The target is the response regulatory domain of the flagellar transcriptional regulator FtcR from Brucella abortus.

Target sequence: MIVVVDDRDMVTEGYSSWFGREGITTTGFTPTDFDEWVESVPEQDIMAIEAFLIGECADQHRLPARIRERCKAPVIAVNDRPSLEHTLELFQSGVDDVVRKPVHVREILARINAIR

Starting minibinder: NSAANQSPAELRAFARRLIRNLRRELRELDTERHRHHADALRRIIAKIERALRRGDDERLGILYDIFSSSQ

Co-folded model of the target and the binder:
């Protein structure tokens, strides 16, 4: 399972359908719903997560630390804003990788595998 | 390719092609064996249909950005 966090439902649902072609289940959250979920999800369920994809959303920079408190799965930022400053801020927030759009799902999967 | 480089007419044309392809994918899928994928296809198809009906070019642009890089 891959978790996607973005404020925009079209993004989370788009990735859900796209990853489904690869046989990968996806669960989407807004950042508010994610904060509540990540603190309360049973250990068995969070340990089954293969990766977290963090899109453009409120409190984006806080999410990697929240995830690291619960598991060691890869955390990848999918970056809509192509600036060096923003990219550096994302890495400083604790993500394992930053991927710039446009990006193919297979590239995202390869980066997950390289981290794991 | 970015949605920012596409006219509203191009975004709508892309979305119509995408929805035809997603509907075909759903028809060919063994939905009993691939229930999560079938549900994801149904949800995104419904959202695309709604965006087209409402002329919501911002949401169509999001679709373009996600799916147009798929080759």
């Amino acid at each position: 399972m891959i978790v996607v966090v973005d404020d925009r439902d079209m993004v989370t649902e788009g990735y859900s359908s796209w990853f489904g072609r690869e046989g990968i289940t996806t669960t989407g959250f807004t950042p508010t719903d994610f904060d509540e979920w990540v603190e309360s999800v049973p250990e068995q369920d969070i340990m089954a997560i293969e990766a977290f994809l963090i899109g453009e959303c409120a409190d984006q920079h806080r999410l990697p630390a929240r995830i690291r408190e619960r598991c060691k799965a890869p955390v990848i930022a999918v970056n809509d804003r192509p600036s060096l400053e923003h990219t550096l801020e994302l890495f400083q927030s604790g993500v394992d990788d930053v991927v710039r759009k446009p990006v193919h799902v297979r590239e995202i999967l390869a980066r997950i595998n390289a981290i794991r | 390719n970015s949605a920012a480089n596409q006219s509203p007419a191009e975004l709508r044309a892309f979305a119509r092609r995408l929805i035809r392809n997603l509907r075909r994918e759903l028809r060919e899928l063994d939905t009993e064996r691939h229930r999560h994928h079938a549900d994801a296809l149904r949800r995104i198809i419904a959202k695309i249909e709604r965006a087209l009906r409402r002329g919501d070019d911002e949401r169509l642009g999001i679709l373009y950005d996600i799916f147009s890089s798929s080759q």

All structures, and all verdicts on whether binding rose, fell or held steady, were computed rather than measured.

## Design 1: H37S/S70N

With H37S/S70N, the starting binder was predicted to bind much more weakly. Its H37, on helix 2, had rested against target G20 and R21, and S70, in the C-terminal tail, against target W18. The variant could not be placed reliably on the target, so neither substitution could be singled out, and both were dropped.

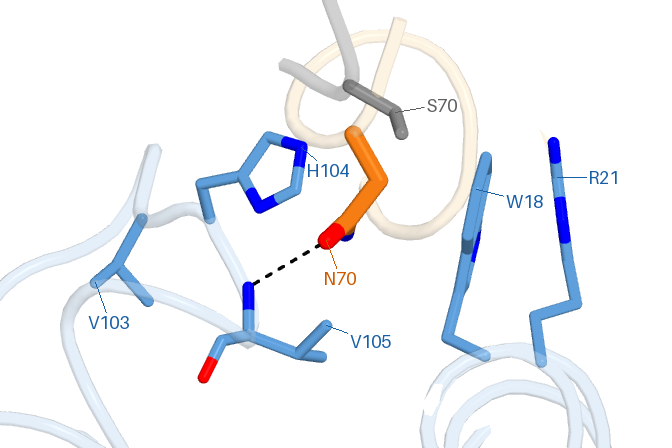
S70N, with the old side chain in gray, the new one in orange, and target W18, R21, V103, H104 and V105 in blue. The close-ups each come from a single predicted structure, whose polar contacts are dashed; the text follows the consensus of the predictions, so the two can differ.

## Design 2: S69L

Predicted affinity rose with S69L. The tail serine had lain against target P102 and hydrogen-bonded to the backbone of target V103, whereas leucine only grazed target H104. These contacts did not explain the gain. This design became the parent sequence, the base for further substitutions.

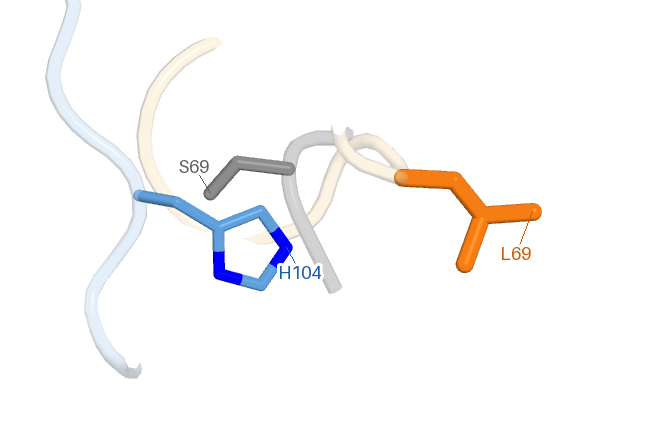
S69L beside target H104, with the old binder overlaid on the new pose.

## Design 3: H37Y

The H37Y design was expected to be a weaker binder than the parent sequence. Tyrosine kept histidine's contacts with target G20 and R21, reached target S17 and added a hydrogen bond to R21. Nearby, binder A40 lost its packing against target S16, although binder H36 and R43 gained contacts. The larger ring may have shifted helix 2 unfavorably, and histidine stayed.

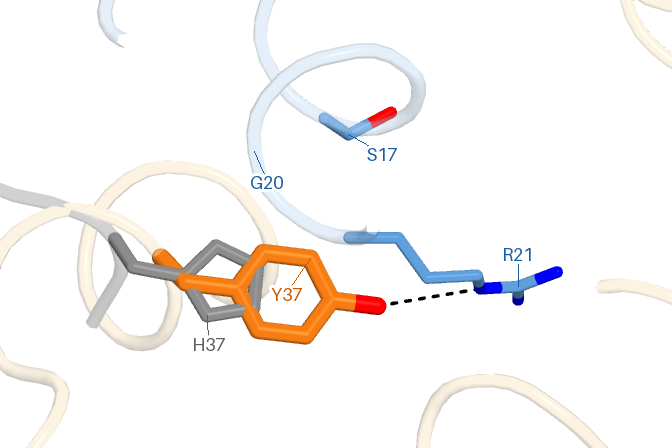
H37Y with target S17, G20 and R21.

## Design 4: E25Y/H37Y

Combining E25Y/H37Y made predicted affinity fall sharply. Binder E25, on helix 1, had formed a salt bridge with target R21, which a neutral tyrosine cannot do. The drop exceeded that of H37Y alone, suggesting an added cost at position 25, though there was no dependable model of the complex to show why.

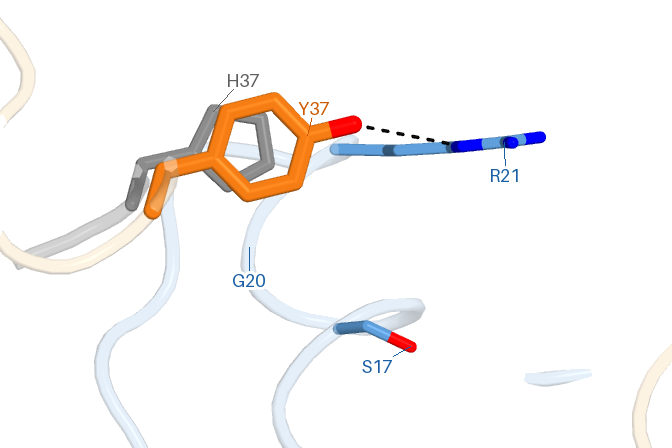
The H37Y half of the pair, near target S17, G20 and R21.

## Design 5: A51Y/F67L

A51Y/F67L was predicted to bind far more weakly. Binder A51 had only brushed target M10, while F67, on helix 3, had covered target G14 and W18. No clear binding arrangement emerged. Glycine leaves an open patch on a helix that leucine may fill less well than an aromatic ring, but crowding by the new tyrosine was also possible.

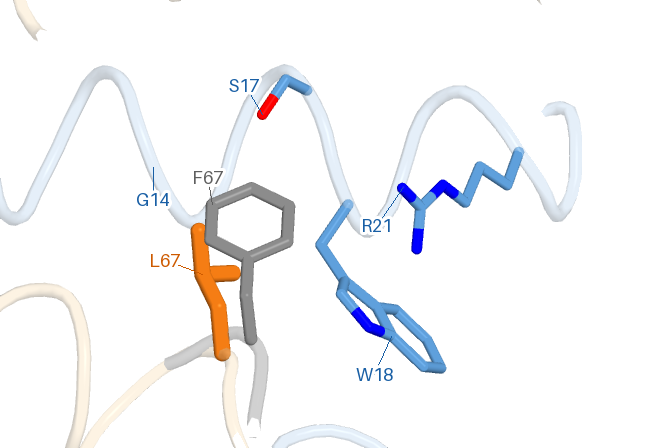
F67L overlaid on the earlier pose, with target G14, S17, W18 and R21.

## Design 6: I44L/S70G

The I44L/S70G design was predicted to bind more tightly and became the parent sequence. On helix 2, I44 had touched target E13 and S17, while leucine met G14 and S17. In the tail, S70 had leaned on target H104, while glycine only skimmed W18, R21 and H104.

Binder A40 also gained a backbone hydrogen bond to target S17, and binder H36 and I66 picked up target T25 and W18, respectively. The helices may have settled more snugly, through leucine's different branching, glycine's flexibility or both.

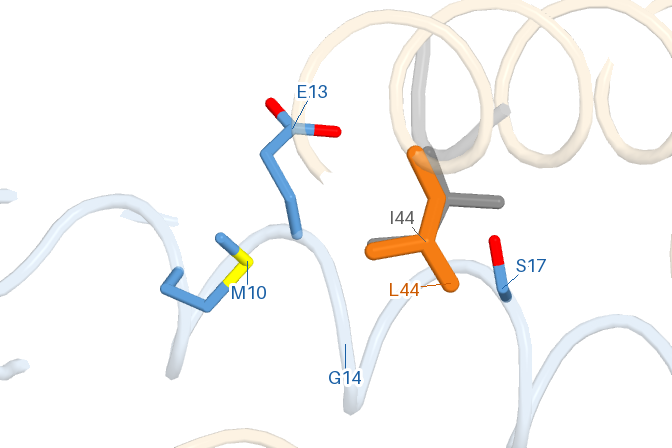
I44L among target M10, E13, G14 and S17.

## Design 7: K47L

K47L left predicted affinity about the same. Like lysine, leucine at this helix 2 position lay against target D9, M10 and E13, but it gave up the salt bridge to D9. Lysine's hydrocarbon stem may therefore have mattered more than its charge. The parent sequence was retained.

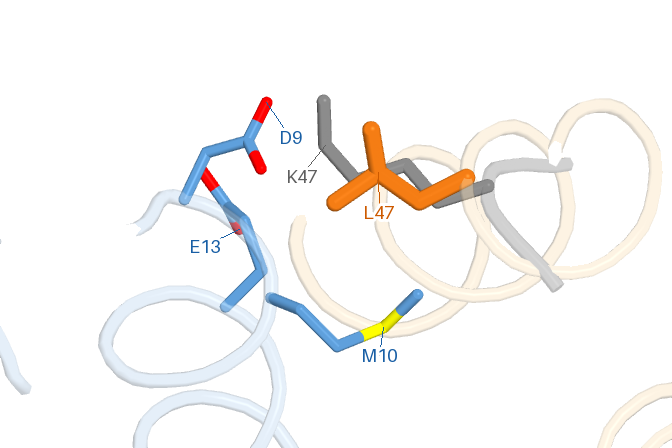
K47L facing target D9, M10 and E13.

## Design 8: I19V

The I19V design was expected to bind about as well as the parent sequence and was not kept. Neither residue at this helix 1 position made lasting contact with the target, so removing one methyl group plausibly left the interface undisturbed.

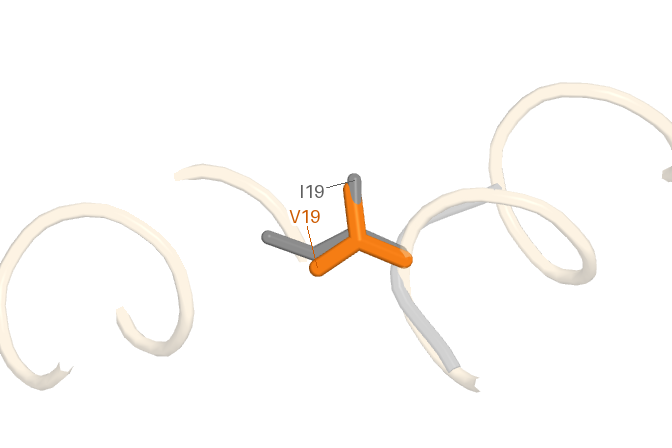
I19V, with no target residue near enough to be drawn.

## Design 9: L41I/R59N

Predicted affinity held steady with L41I/R59N, and the parent sequence stayed. Either side chain at binder position 41 made only glancing contact with target S17. On helix 3, asparagine preserved R59's packing against target M10 but lost its salt bridge to target D9. The backbone hydrogen bond from binder A40 to target S17 also disappeared, at no evident net cost.

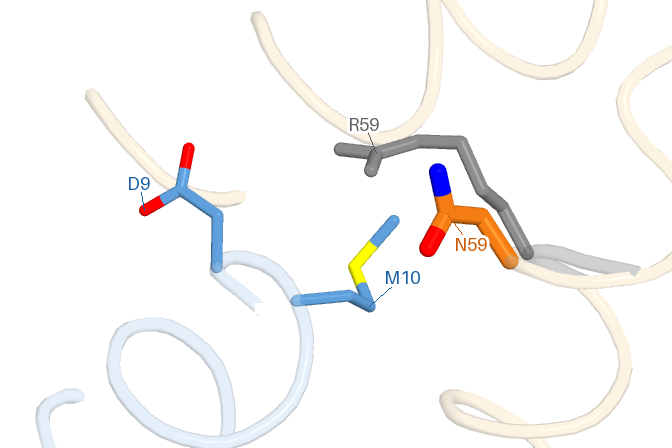
The R59N half of the pair, with target D9 and M10.

## Design 10: R59N

R59N alone also made little difference to predicted affinity and was set aside. Again the contact with target M10 survived and the bridge to target D9 went. Binder E25 gained packing against target R21, and binder D65 no longer sat near the like-charged target D80, which may have offset the loss.

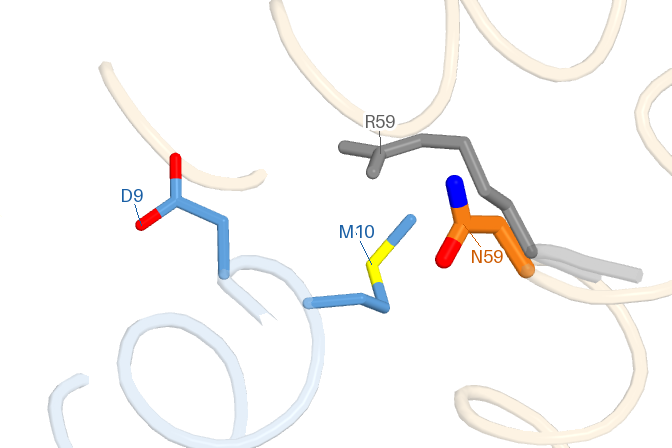
R59N next to target D9 and M10.

## Design 11: R59Y/F67I

R59Y/F67I was expected to give a much weaker binder. No trustworthy complex showed what became of R59's contacts with target D9 and M10, or F67's with target G14 and W18. Both designs that replaced F67 with an aliphatic residue fared badly, hinting that the ring mattered, although each carried a second substitution.

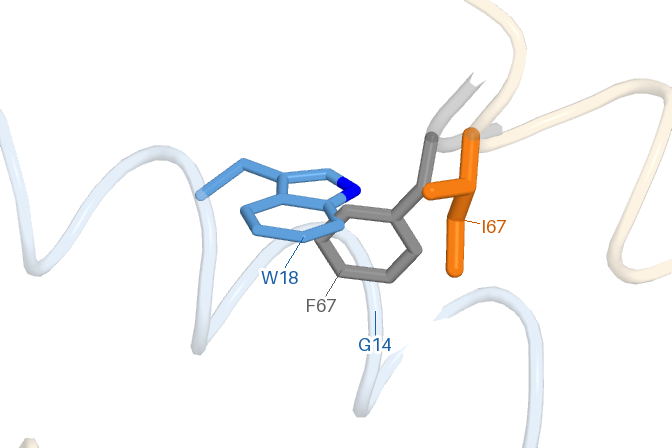
F67I with target G14 and W18.

## Design 12: A40L/K47N

Predicted affinity fell steeply with A40L/K47N, and the binder's position became uncertain. Its A40 had sat close against target S16 and S17, where leucine may have been too bulky. Asparagine, shorter than lysine and more polar than leucine, may also have served poorly at position 47 against target D9, M10 and E13.

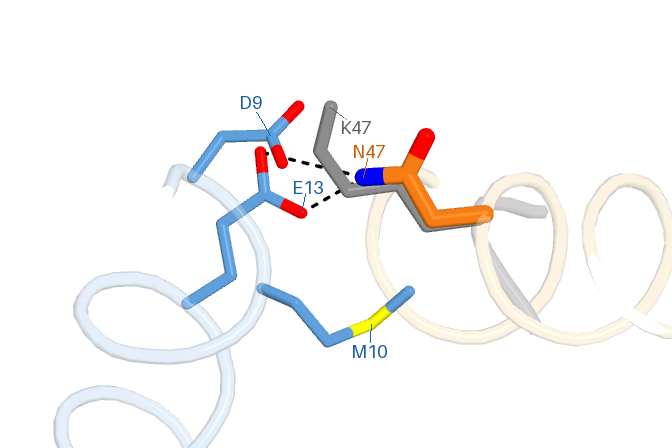
K47N alongside target D9, M10 and E13.

## Design 13: E25F/A40R

The E25F/A40R design was predicted to bind far more weakly. It removed the acid that paired with target R21 and put a long, charged side chain where alanine had fitted against target S16 and S17. Either could have hurt, and the modelled complex was too uncertain to reveal new contacts.

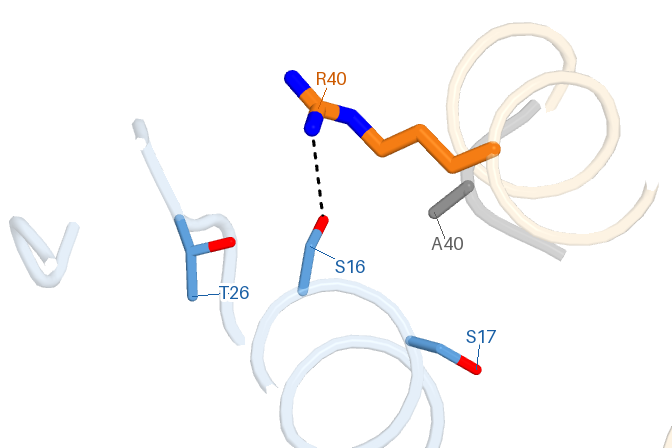
A40R near target S16, S17 and T26.

## Design 14: H36Q/A40L

H36Q/A40L brought a large fall in predicted affinity. Glutamine lost H36's contact with target T25. Leucine touched target E13, S16 and S17 but lacked alanine's backbone hydrogen bond to S17. Binder R43 lost its packing and salt bridge with target E13, which paired with binder K47 instead, and binder L44 came off target G14. This suggested that bulk at position 40 disturbed its neighbors, although A40L was never tried alone.

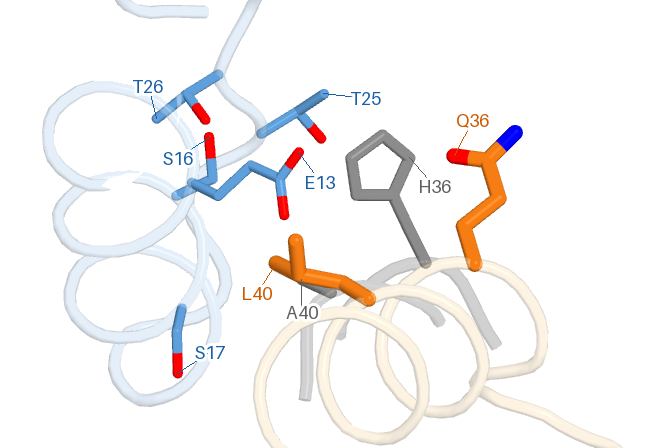
H36Q/A40L with target E13, S16, S17, T25 and T26.

## Design 15: K47L/R59N

Together, K47L/R59N gave what was expected to be a stronger binder, and it became the parent sequence. Both salt bridges to target D9 vanished, yet L47 still lay against target D9, M10 and E13, and N59 against M10. Binder I48 now joined the packing around that methionine. Elsewhere, binder E25 gained packing on target R21, binder D65 was no longer close to target D80, and binder I66 lost target W18.

Neither substitution had helped alone. Perhaps both long, charged side chains had to go before nonpolar residues could close around target M10.

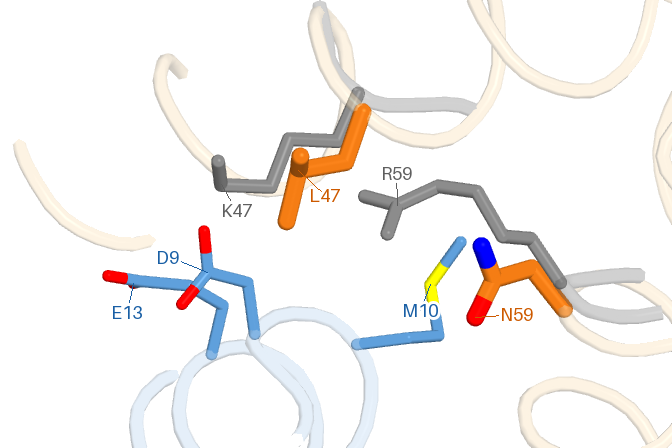
K47L/R59N around target D9, M10 and E13.

## Design 16: L47M

With L47M, predicted affinity was essentially unchanged. Methionine reached the same target residues, D9, M10 and E13, though binder L44 lost touch with E13 and binder I48 with M10. The position seemed to accept either nonpolar side chain, and the I48 contact was apparently dispensable here. Leucine stayed.

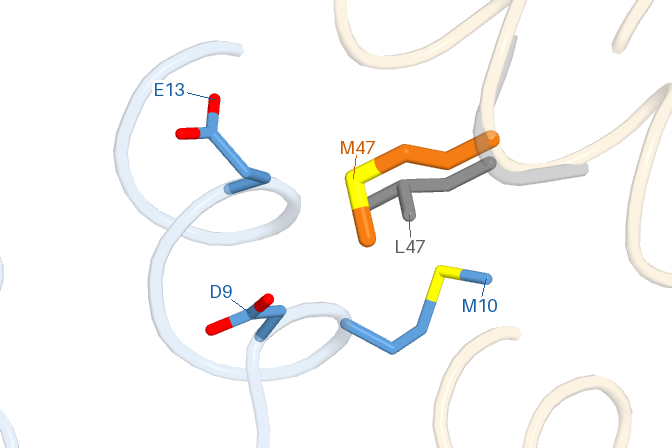
L47M beside target D9, M10 and E13.

## Design 17: H37R/I48F

H37R/I48F was predicted to bind much more weakly, with no well-defined placement on the target. Binder H37 had nestled against target S17, G20 and R21, and binder I48 against target M10. Arginine may have been repelled by R21, or phenylalanine may have overfilled the space beside M10.

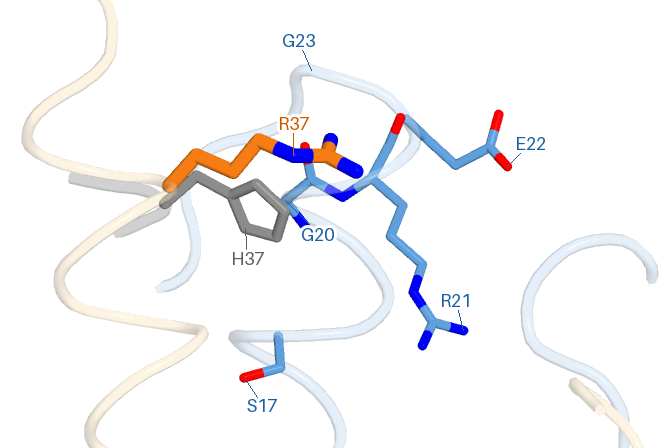
H37R overlaid on the earlier pose, with target S17, G20, R21, E22 and G23.

## Design 18: L63G/I66W

Predicted affinity fell with L63G/I66W, both on helix 3. Glycine gave up most of L63's contact with target M10. Tryptophan kept I66's contact with target V11 and reached target Y15, W18 and K101, but left target G14, as did binder L44. The wider reach apparently did not make up for the lost packing, and glycine may also have destabilized the helix.

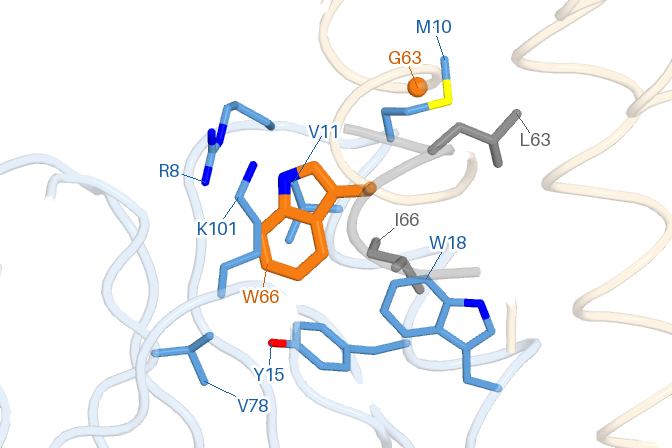
L63G/I66W among target residues including M10, V11, Y15, W18 and K101.

## Design 19: N59V/Q71Y

The N59V/Q71Y design was expected to be a far weaker binder. N59 had rested on target M10, and the binder's terminal Q71 had scarcely reached target W18 and R21. The variant yielded no reliable complex, and these modest contacts did not explain so large a drop.

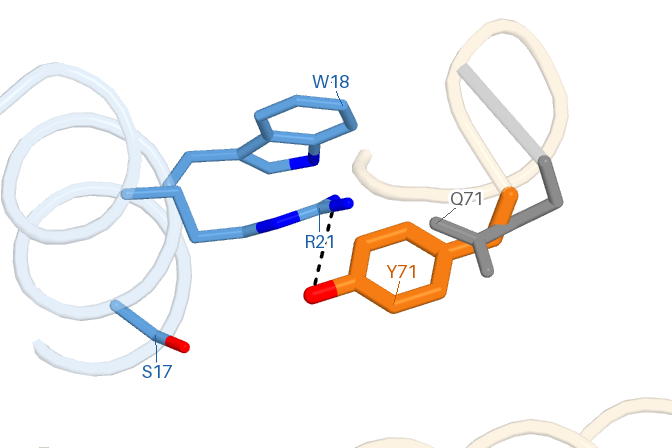
Q71Y near target S17, W18 and R21.

## What this target wants

The best overall was design 15, carrying I44L/K47L/R59N/S69L/S70G, which was predicted to bind far more tightly than the starting binder through a confidently modelled interface.

Final sequence: NSAANQSPAELRAFARRLIRNLRRELRELDTERHRHHADALRRLIALIERALRRGDDENLGILYDIFSLGQ

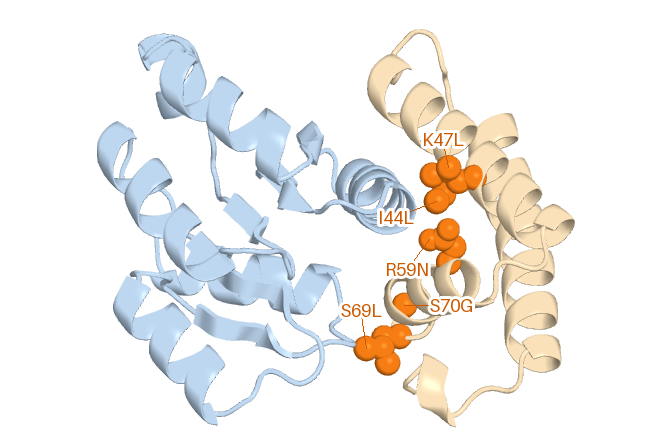
The final complex, with the target in pale blue, the binder in pale orange and side chains that differ from the start as orange spheres.

The predictions favored close, largely nonpolar packing along the target helix from D9 to R21. Binder L47, I48, I62 and L63 surrounded target M10, while binder L44, I66 and F67 covered target G14, with the aromatic F67 also meeting target W18. Leucine or methionine at 47, paired with asparagine at 59, suited this surface without any salt bridge to target D9.

Around that core, the favored binder kept an acidic E25 for target R21, a basic R43 for target E13, histidines at 36 and 37, and a small alanine at 40. Its tail carried leucine at 69, against target P102 to H104, followed by glycine.

The predictions argued against tyrosine at 37. They also disfavored enlarging A40, replacing E25 or F67, and swapping the aliphatic pair at 63 and 66 for glycine and tryptophan, though those warnings rested on paired substitutions.